# Mutating a minibinder against a restriction endonuclease specificity subunit

The site on this bacterial restriction endonuclease subunit S posed a problem of covering nonpolar surface. It combined aromatic and aliphatic side chains on helices with loops whose backbone offered hydrogen-bonding partners, and a 63-residue minibinder had to accommodate both. All structures and binding effects described here were computed, and none was measured experimentally.

Target sequence: MVTDYVANGSFASLKANVTLYQEPNYAYFVRNTDLKSGTFEVFVDEHSYNFLSKSVLYGGEIIISNVGDVGSVFLCPKLNRPMTLGNNIIMLRPEQDNLRYYLYIWFKWLYGQSLIQGIKGGSAQPKFNKTDFKNLPIYLPPDDLLQRFHQSVQPMFELIAENTEENQRLSALRNTLLPKLMNGEVDVSDIDL

Starting binder sequence: MDYFEFKFEEADTKDAKKMLEMFQEAYDNGKFSPEERKVMKAFLKLLKKLVENGVPFVFPFKD

Backbone model:
């Protein structure tokens, strides 16, 4: 499956039905900048989340930036709230789970990036569209080789994901604690256990 | 779903060799953690086998 934020409706419909919050709410609104920083700062209410039914995130999806920071590739983390896909990014959810690590590597590194750069347009703001992305050629292994590859790399990706999630928690704690240390206002009640 | 059942187009073997060279260059010259290097090594090993067997490029997202 390939989808994005605008698959959920017209610009007017999205503006009328989606409300963004800078404070915690029902679900994360996952943006390119959040994926890069590892901190998730924008939220939607339950109404907005239910409206965005075509772009729900569950964790492990391949996310590619298609406007602005074109070509950045991520694996969606598993977070402690429901998640929905922000704007200016596309999501790939393979029907076979064993495709996700292969496709992540394919798009993230040199050759896959060269294909993405070939469909990039726009002089003022770089972008590509879903149609051009869906027409990209992919070098896919047969099922038996794909499964063996998946099994060999899965522990490494799980370890990387575990370390990334821990680092995100530690970074969130540091960002809360550092301003208070600079002001001499340290309180252990701000540290979530 | 069988990914080989996607629409196939005739692949240029020159493009497959160029693809492999680009991923090999990324492996040789890239800044990877030890875990990432193991992943890239496995990926390259897979790609080399596919190129040797003449596997074609596909369009898995094209209707």
């Amino acid at each position: 499956m390939v989808t994005d934020y605008v698959a959920n409706g017209s610009f007017a419909s999205l503006k009328a039905n989606v409300t963004l919050y800078q404070e915690p709410n029902y679900a994360y609104f996952v943006r390119n900048t959040d994926l890069k920083s590892g901190t998730f700062e924008v939220f939607v209410d339950e109404h907005s989340y239910n409206f965005l039914s075509k772009s729900v995130l569950y964790g492990g999806e391949i996310i590619i930036s298609n406007v602005g920071d074109v070509g950045s590739v991520f694996l969606c983390p598993k977070l402690n709230r429901p998640m929905t896909l922000g704007n200016n990014i596309i999501m790939l959810r393979p029907e076979q789970d064993n495709l996700r690590y292969y496709l992540y590597i394919w798009f993230k590194w040199l050759y896959g990036q060269s294909l993405i750069q070939g469909i990039k347009g726009g002089s003022a703001q770089p972008k590509f569209n879903k149609t051009d992305f869906k027409n990209l050629p992919i070098y896919l292994p047969p099922d038996d080789l794909l499964q063996r590859f998946h099994q060999s790399v899965q522990p490494m990706f799980e370890l990387i994901a575990e370390n990334t999630e821990e680092n995100q928690r530690l970074s969130a704690l540091r960002n809360t604690l550092l301003p208070k240390l600079m002001n001499g206002e340290v309180d252990v009640s701000d540290i979530d256990l | 779903m069988d990914y080989f059942e996607f629409k196939f187009e005739e692949a240029d073997t020159k493009d497959a060799k160029k693809m492999l060279e680009m991923f090999q260059e990324a492996y040789d010259n890239g800044k990877f953690s030890p875990e990432e290097r193991k992943v890239m090594k496995a990926f390259l090993k897979l790609l080399k086998k596919l190129v040797e067997n003449g596997v074609p490029f596909v369009f898995p997202f094209k209707d």

In the starting model, the binder's first helix lay against target W106, W109, L110 and Y111. Its second helix reached from target P141 to F157, and its C-terminal segment ran alongside target K134 to L140. Each step was made on, and compared with, the best design so far, called the working design. Below, residues numbered above 63 are the target's, and lower numbers are the binder's unless stated.

## 1. D2Q, F4Y and L50F

These mutations together were predicted to be harmful and were dropped. D2 and F4 had made no steady contact, whereas L50, on the second helix, had rested against Y139 and P141. The variant could not be placed reliably on the target. A phenyl ring may have fitted poorly where leucine sat, although no mutation was tested alone.

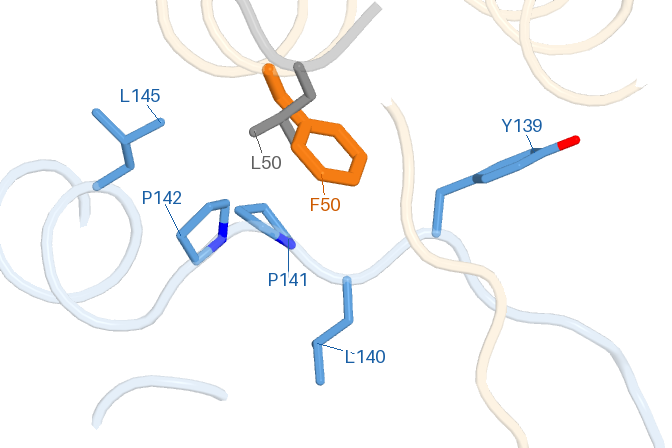
L50F near target Y139, L140 and P141, with the old side chain in gray, the new one in orange and target residues in blue. Dashes in these pictures mark polar contacts in a single prediction; a bond that most other predictions lack is treated as absent in the text.

## 2. F61L and K62I

The pair was predicted to be neutral and was not kept. F61 had touched target V2, L92, F107, F133, K134 and I138, and K62 had formed a backbone hydrogen bond with K134. The pose shifted, and neither replacement held a steady contact. New contacts from F23 to L110 and E36 to W109 may have compensated, though others were lost.

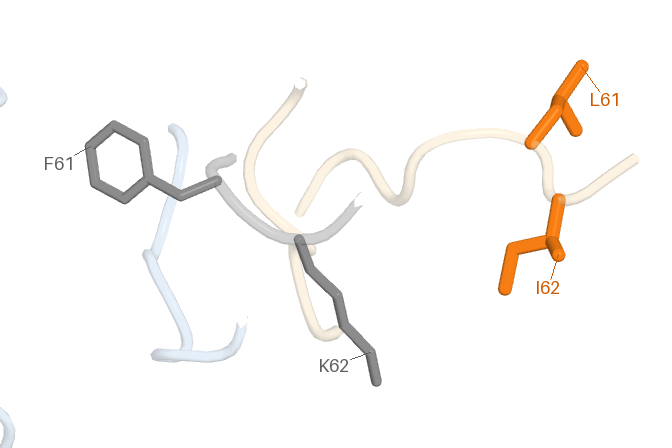
F61L and K62I, with the old binder laid onto the new pose and no target residue near enough to draw.

## 3. F43M and F61T

This combination was predicted to be deleterious, and the starting design stood. F43, on the second helix, had lain among Y102, I105, W106 and F149. Flexible methionine and small, polar threonine removed two well-surrounded rings at once, which plausibly explained why no dependable pose emerged.

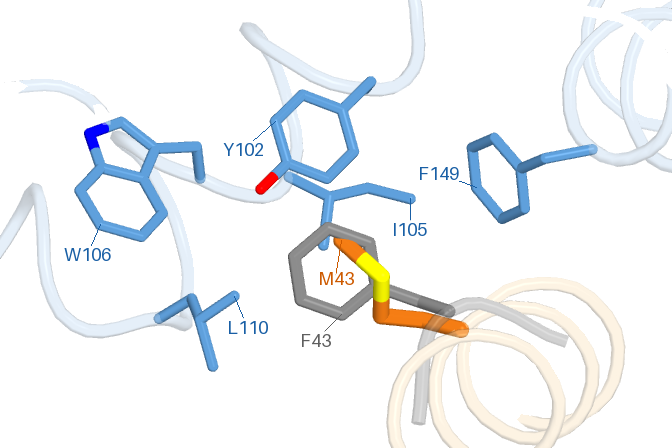
F43M beside target Y102, I105, W106 and F149.

## 4. L50K and V58S

Predicted to be strongly harmful, these mutations were discarded. Lysine brought a charge to the position facing Y139 and P141. Serine replaced a loop valine that had touched L140 and hydrogen-bonded to I138 through its backbone. The binding mode became uncertain, perhaps because both positions lost nonpolar character.

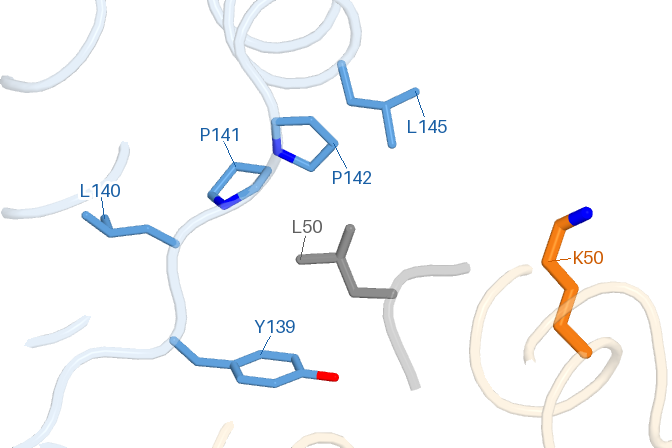
L50K near target Y139, L140 and P141, with the variant laid onto the earlier design's pose.

## 5. F23L and V58P

The variant was predicted to be highly deleterious and was set aside. F23, on the first helix, had met W106, W109 and Y111, an aromatic group that leucine would cover less fully. Proline lacks an amide hydrogen and may have disrupted backbone pairing with I138. With no credible pose, these explanations could not be separated.

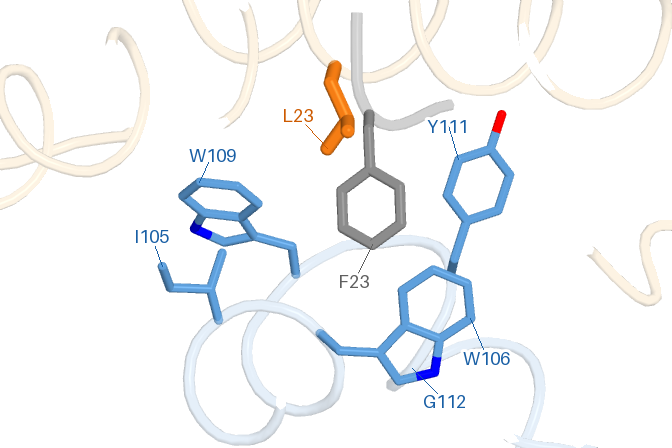
F23L among target W106, W109 and Y111.

## 6. F57Y and K62H

These substitutions were predicted to be harmful and were not retained. The loop residue F57 had contacted W106, Y111, P137 and Y139, while K62 had bound K134 through its backbone. The variant's placement was unreliable. Tyrosine may have been too long for that space, but the earlier contacts did not settle the cause.

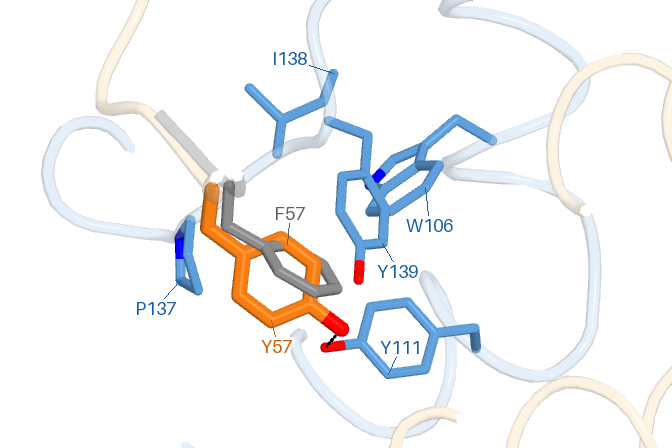
F57Y near target W106, Y111, P137 and Y139.

## 7. L50V and P60T

A harmful effect was predicted, leaving the working design unchanged. Valine shortened the side chain facing Y139 and P141, and threonine replaced a strand proline that had touched I138. No trustworthy pose resulted. Larger, charged and smaller replacements for L50 had now all accompanied setbacks, suggesting that leucine suited the position, although each had come with other mutations.

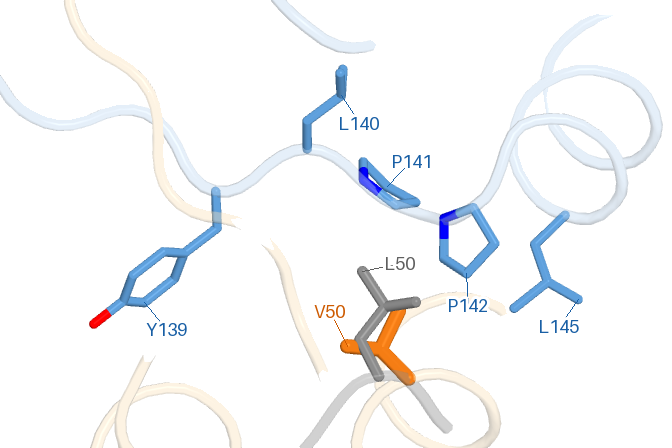
L50V beside target Y139, L140 and P141.

## 8. Y3E and A26S

The pair was predicted to be beneficial and became the working design. Position 3 made no steady contact before or after. On the first helix, A26 had only grazed L110, whereas serine touched W109 and hydrogen-bonded to the L110 backbone. A small hydroxyl-bearing side chain finding a backbone partner was the likelier source of the gain, though it was not isolated.

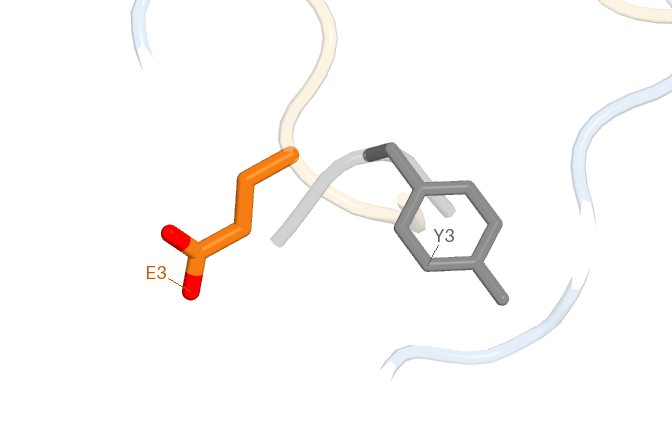
Y3E, with the old binder laid onto the new pose and no target residue within drawing range.

## 9. L46Y and D63E

This step was predicted to be severely deleterious and was rejected. L46, on the second helix, had fitted among Y102, P141, L145 and F149, and the terminal D63 had formed a salt bridge with K134. The complex could no longer be modelled with confidence. Since glutamate preserved the charge, a bulky, partly polar tyrosine in the nonpolar pocket seemed the more probable cause.

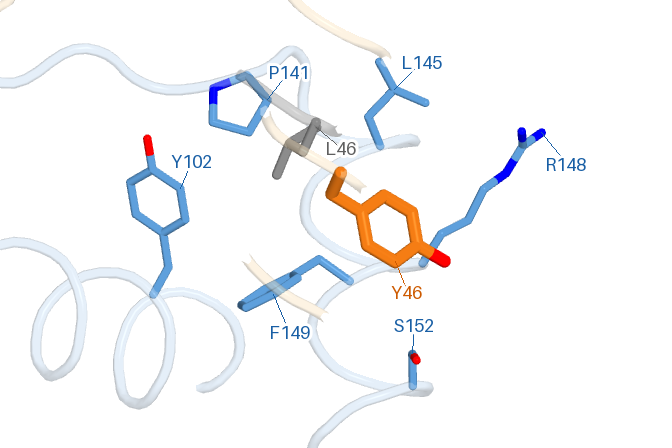
L46Y among target Y102, P141, L145 and F149.

## 10. S26Y and L46K

Together these were predicted to be very harmful, and neither was kept. Tyrosine replaced the compact serine that had bonded to the L110 backbone, and lysine placed a charge in the pocket around position 46. Crowding and charge burial could each account for the lack of a well-defined pose.

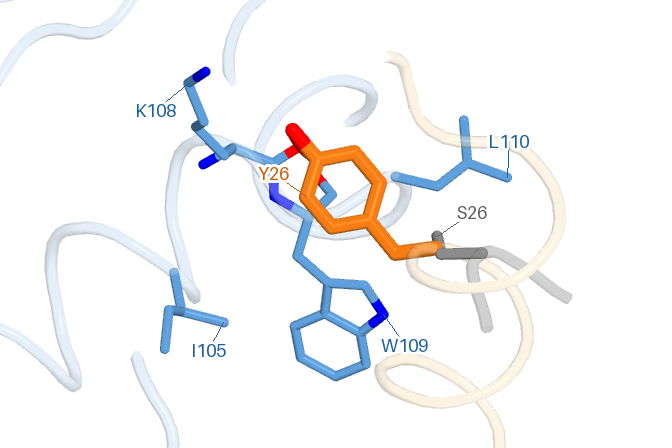
S26Y beside target W109 and L110.

## 11. F32Y and F43Y

The two added hydroxyls were predicted to be strongly deleterious and were dropped. The loop residue F32 had rested on W109, which Y32 scarcely reached. Y43 hydrogen-bonded to the backbone of Y102 and W106, but its nonpolar contact moved from W106 to W109. L50 and V51 also lost backbone bonds to Y139. The new bonds may not have repaid the cost of burying a polar group.

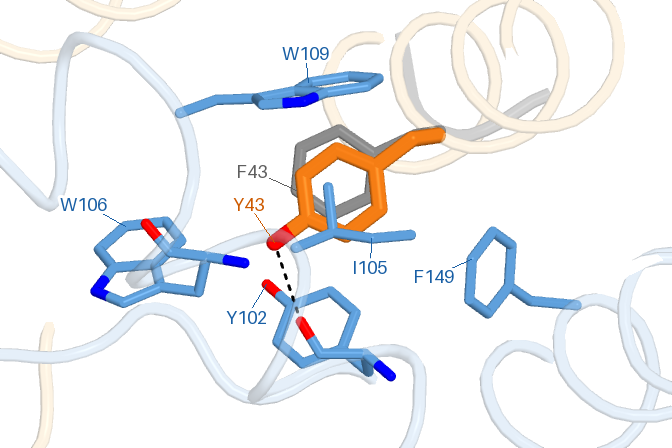
F43Y among target Y102, I105, W106, W109 and F149.

## 12. M22E and V39L

These mutations were predicted to be markedly harmful and went no further. M22, on the first helix, had covered L110 and Y111, a surface poorly suited to a carboxylate. V39, on the second, had sat among I105, V153, M156 and F157, where leucine may have been too large. The variant had no convincing pose to distinguish the two effects.

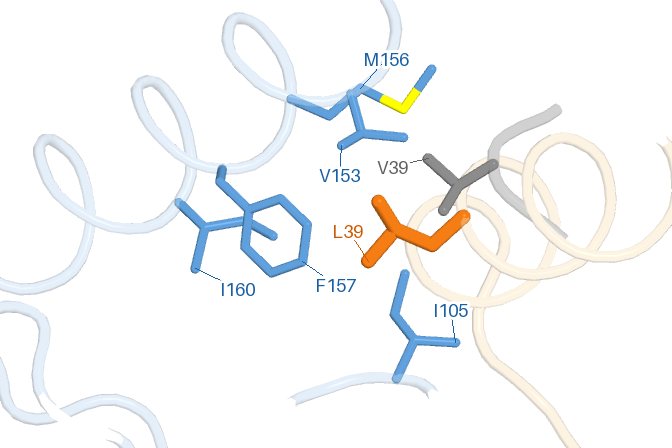
V39L near target I105, V153, M156 and F157.

## 13. F23Y and F57Q

This pair was predicted to be helpful and was carried forward. Y23 kept the ring contacts with W106, W109 and Y111 and added hydrogen bonds to the backbone of W106 and G112. Q57 gave up W106, stayed against P137 and Y139, reached I138 and hydrogen-bonded to Y111.

Nearby, D15 gained hydrogen bonds to Y111 and Y139, and the A16 backbone bonded to Y139 as L50 and V51 lost their bonds to it. The reorganized polar network probably contributed, but neither mutation could be credited alone.

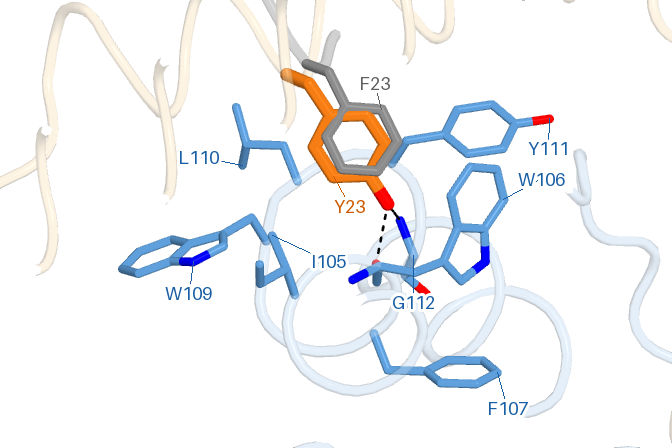
F23Y among target W106, W109, Y111 and G112.

## 14. F32N and L46I

The changes were predicted to be deleterious, so the design from step 13 remained. Asparagine made only marginal contact with W109, where phenylalanine had rested. Isoleucine kept P141, L145 and F149 but lost Y102, suggesting that side-chain shape mattered at position 46 as well as hydrophobicity.

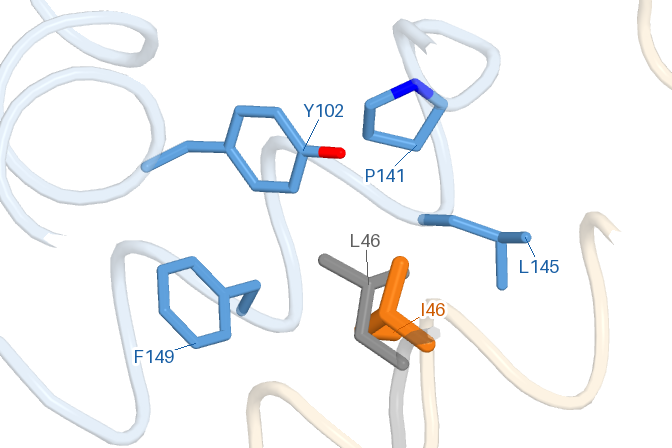
L46I beside target Y102, P141, L145 and F149.

## 15. V39A, P56A and F59Y

All three together were predicted to be harmless, but offered no advantage and were not adopted. A39 retained V153 and F157 while losing I105 and M156, and E35 gained contact with M156. Position 56 remained peripheral, and Y59 matched the contacts of F59 with N135, L136 and P137. Position 39 appeared to accept a smaller side chain more readily than a larger one.

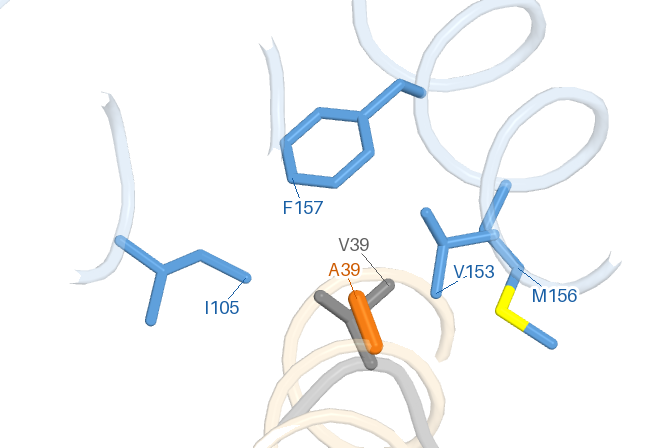
V39A near target I105, V153, M156 and F157.

## 16. A11P, F32M and P60T

This set was predicted to be beneficial and became the new working design. Position 11 stayed clear of the target, and methionine preserved the W109 contact that tyrosine and asparagine had weakened. T60 touched N135, whereas proline had touched I138.

The binder's N-terminus also engaged, with M1 bonding to Q96 and E3 to the backbone of target M1, although Q57 lost its bond to Y111. P60T had been part of the unfavorable step 7, so its effect may have depended on context, and the gain could not be assigned to one mutation.

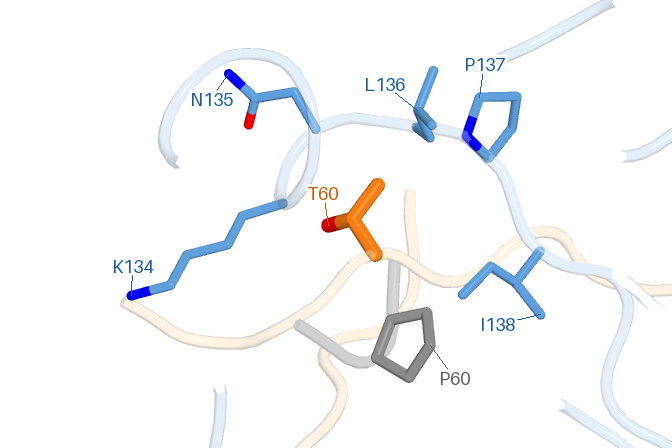
P60T alongside target N135, P137 and I138.

## 17. D2E, K7Q and F61E

A strongly harmful effect was predicted, and the variant was discarded. D2 had been near the like-charged E95 and K7 had brushed N135, but neither replacement made steady contact. E61 lost the nonpolar pocket and the backbone bond to K134 held by F61, and the N-terminal bonds from M1 and E3 also disappeared. A charge probably suited that pocket poorly, although step 2 had shown that the ring could be lost without a net penalty in another pose.

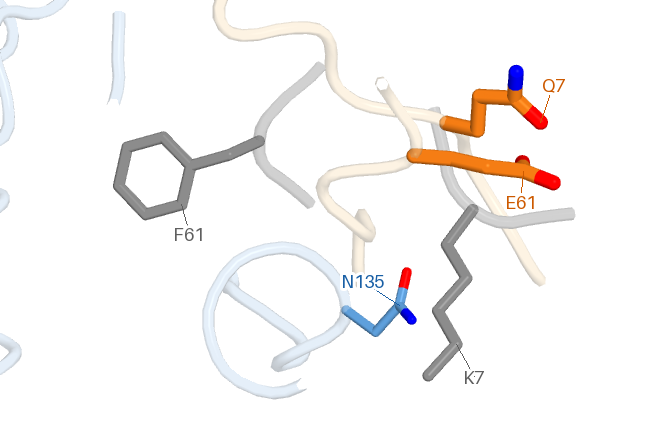
F61E and K7Q with target N135, showing the old binder laid onto the new pose.

## 18. K45E and F59Y

These mutations were predicted to be neutral and were not kept. Position 45, on the second helix, made no steady contact with either charge. F59 had by now taken over the backbone pairing with I138 and the L140 contact originally made by V58. Tyrosine preserved both, and its hydroxyl added no evident interaction.

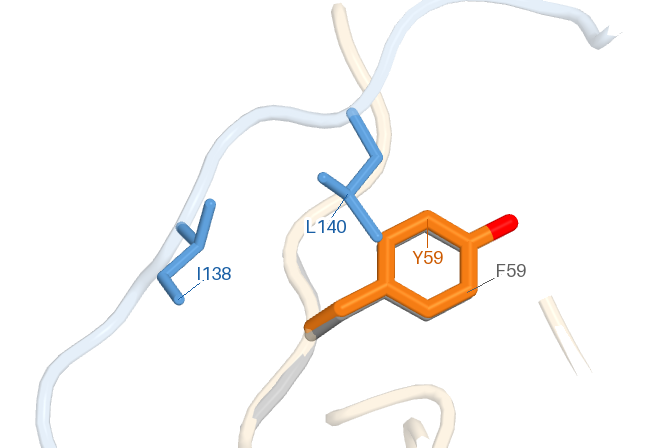
F59Y beside target I138 and L140.

## What the predictions favored

The best design came from step 16 and carried Y3E, A11P, F23Y, A26S, F32M, F57Q and P60T. It was predicted to be a large improvement on the start, with a confidently modelled interface.

Final binder sequence: MDEFEFKFEEPDTKDAKKMLEMYQESYDNGKMSPEERKVMKAFLKLLKKLVENGVPQVFTFKD

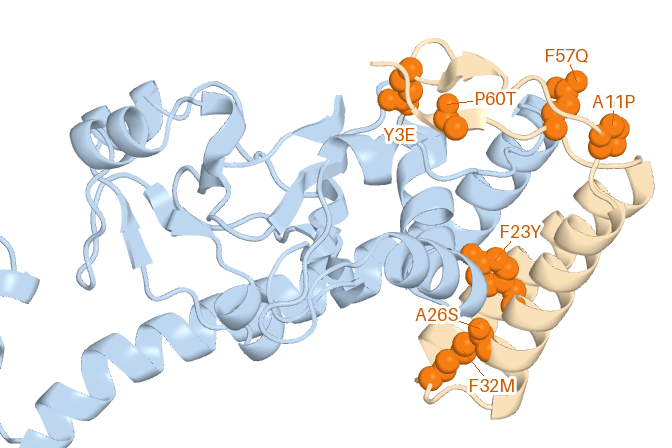
The final complex, with the target in pale blue, the binder in pale orange and side chains differing from the start as orange spheres.

The predictions favored a nonpolar core on the binder's second helix: a small residue at 39, phenylalanine at 43, and leucines at 46 and 50. They also favored nonpolar side chains at 22 and 32, covering target L110, Y111 and W109. At the C-terminus, F61 filled the pocket around target F107 and F133, and either phenylalanine or tyrosine at 59 supported backbone pairing with I138.

Polar groups were favored where they found partners while nonpolar contacts were preserved, as with Y23 and S26 at the target backbone and D15 at Y111 and Y139. The variants to avoid placed charges at 22, 46, 50 or 61, added bulk at 26, 39, 46 or 50, introduced hydroxyls at 32 and 43, or put serine or proline at 58. Because mutations were always tested in combination, these preferences remained inferences.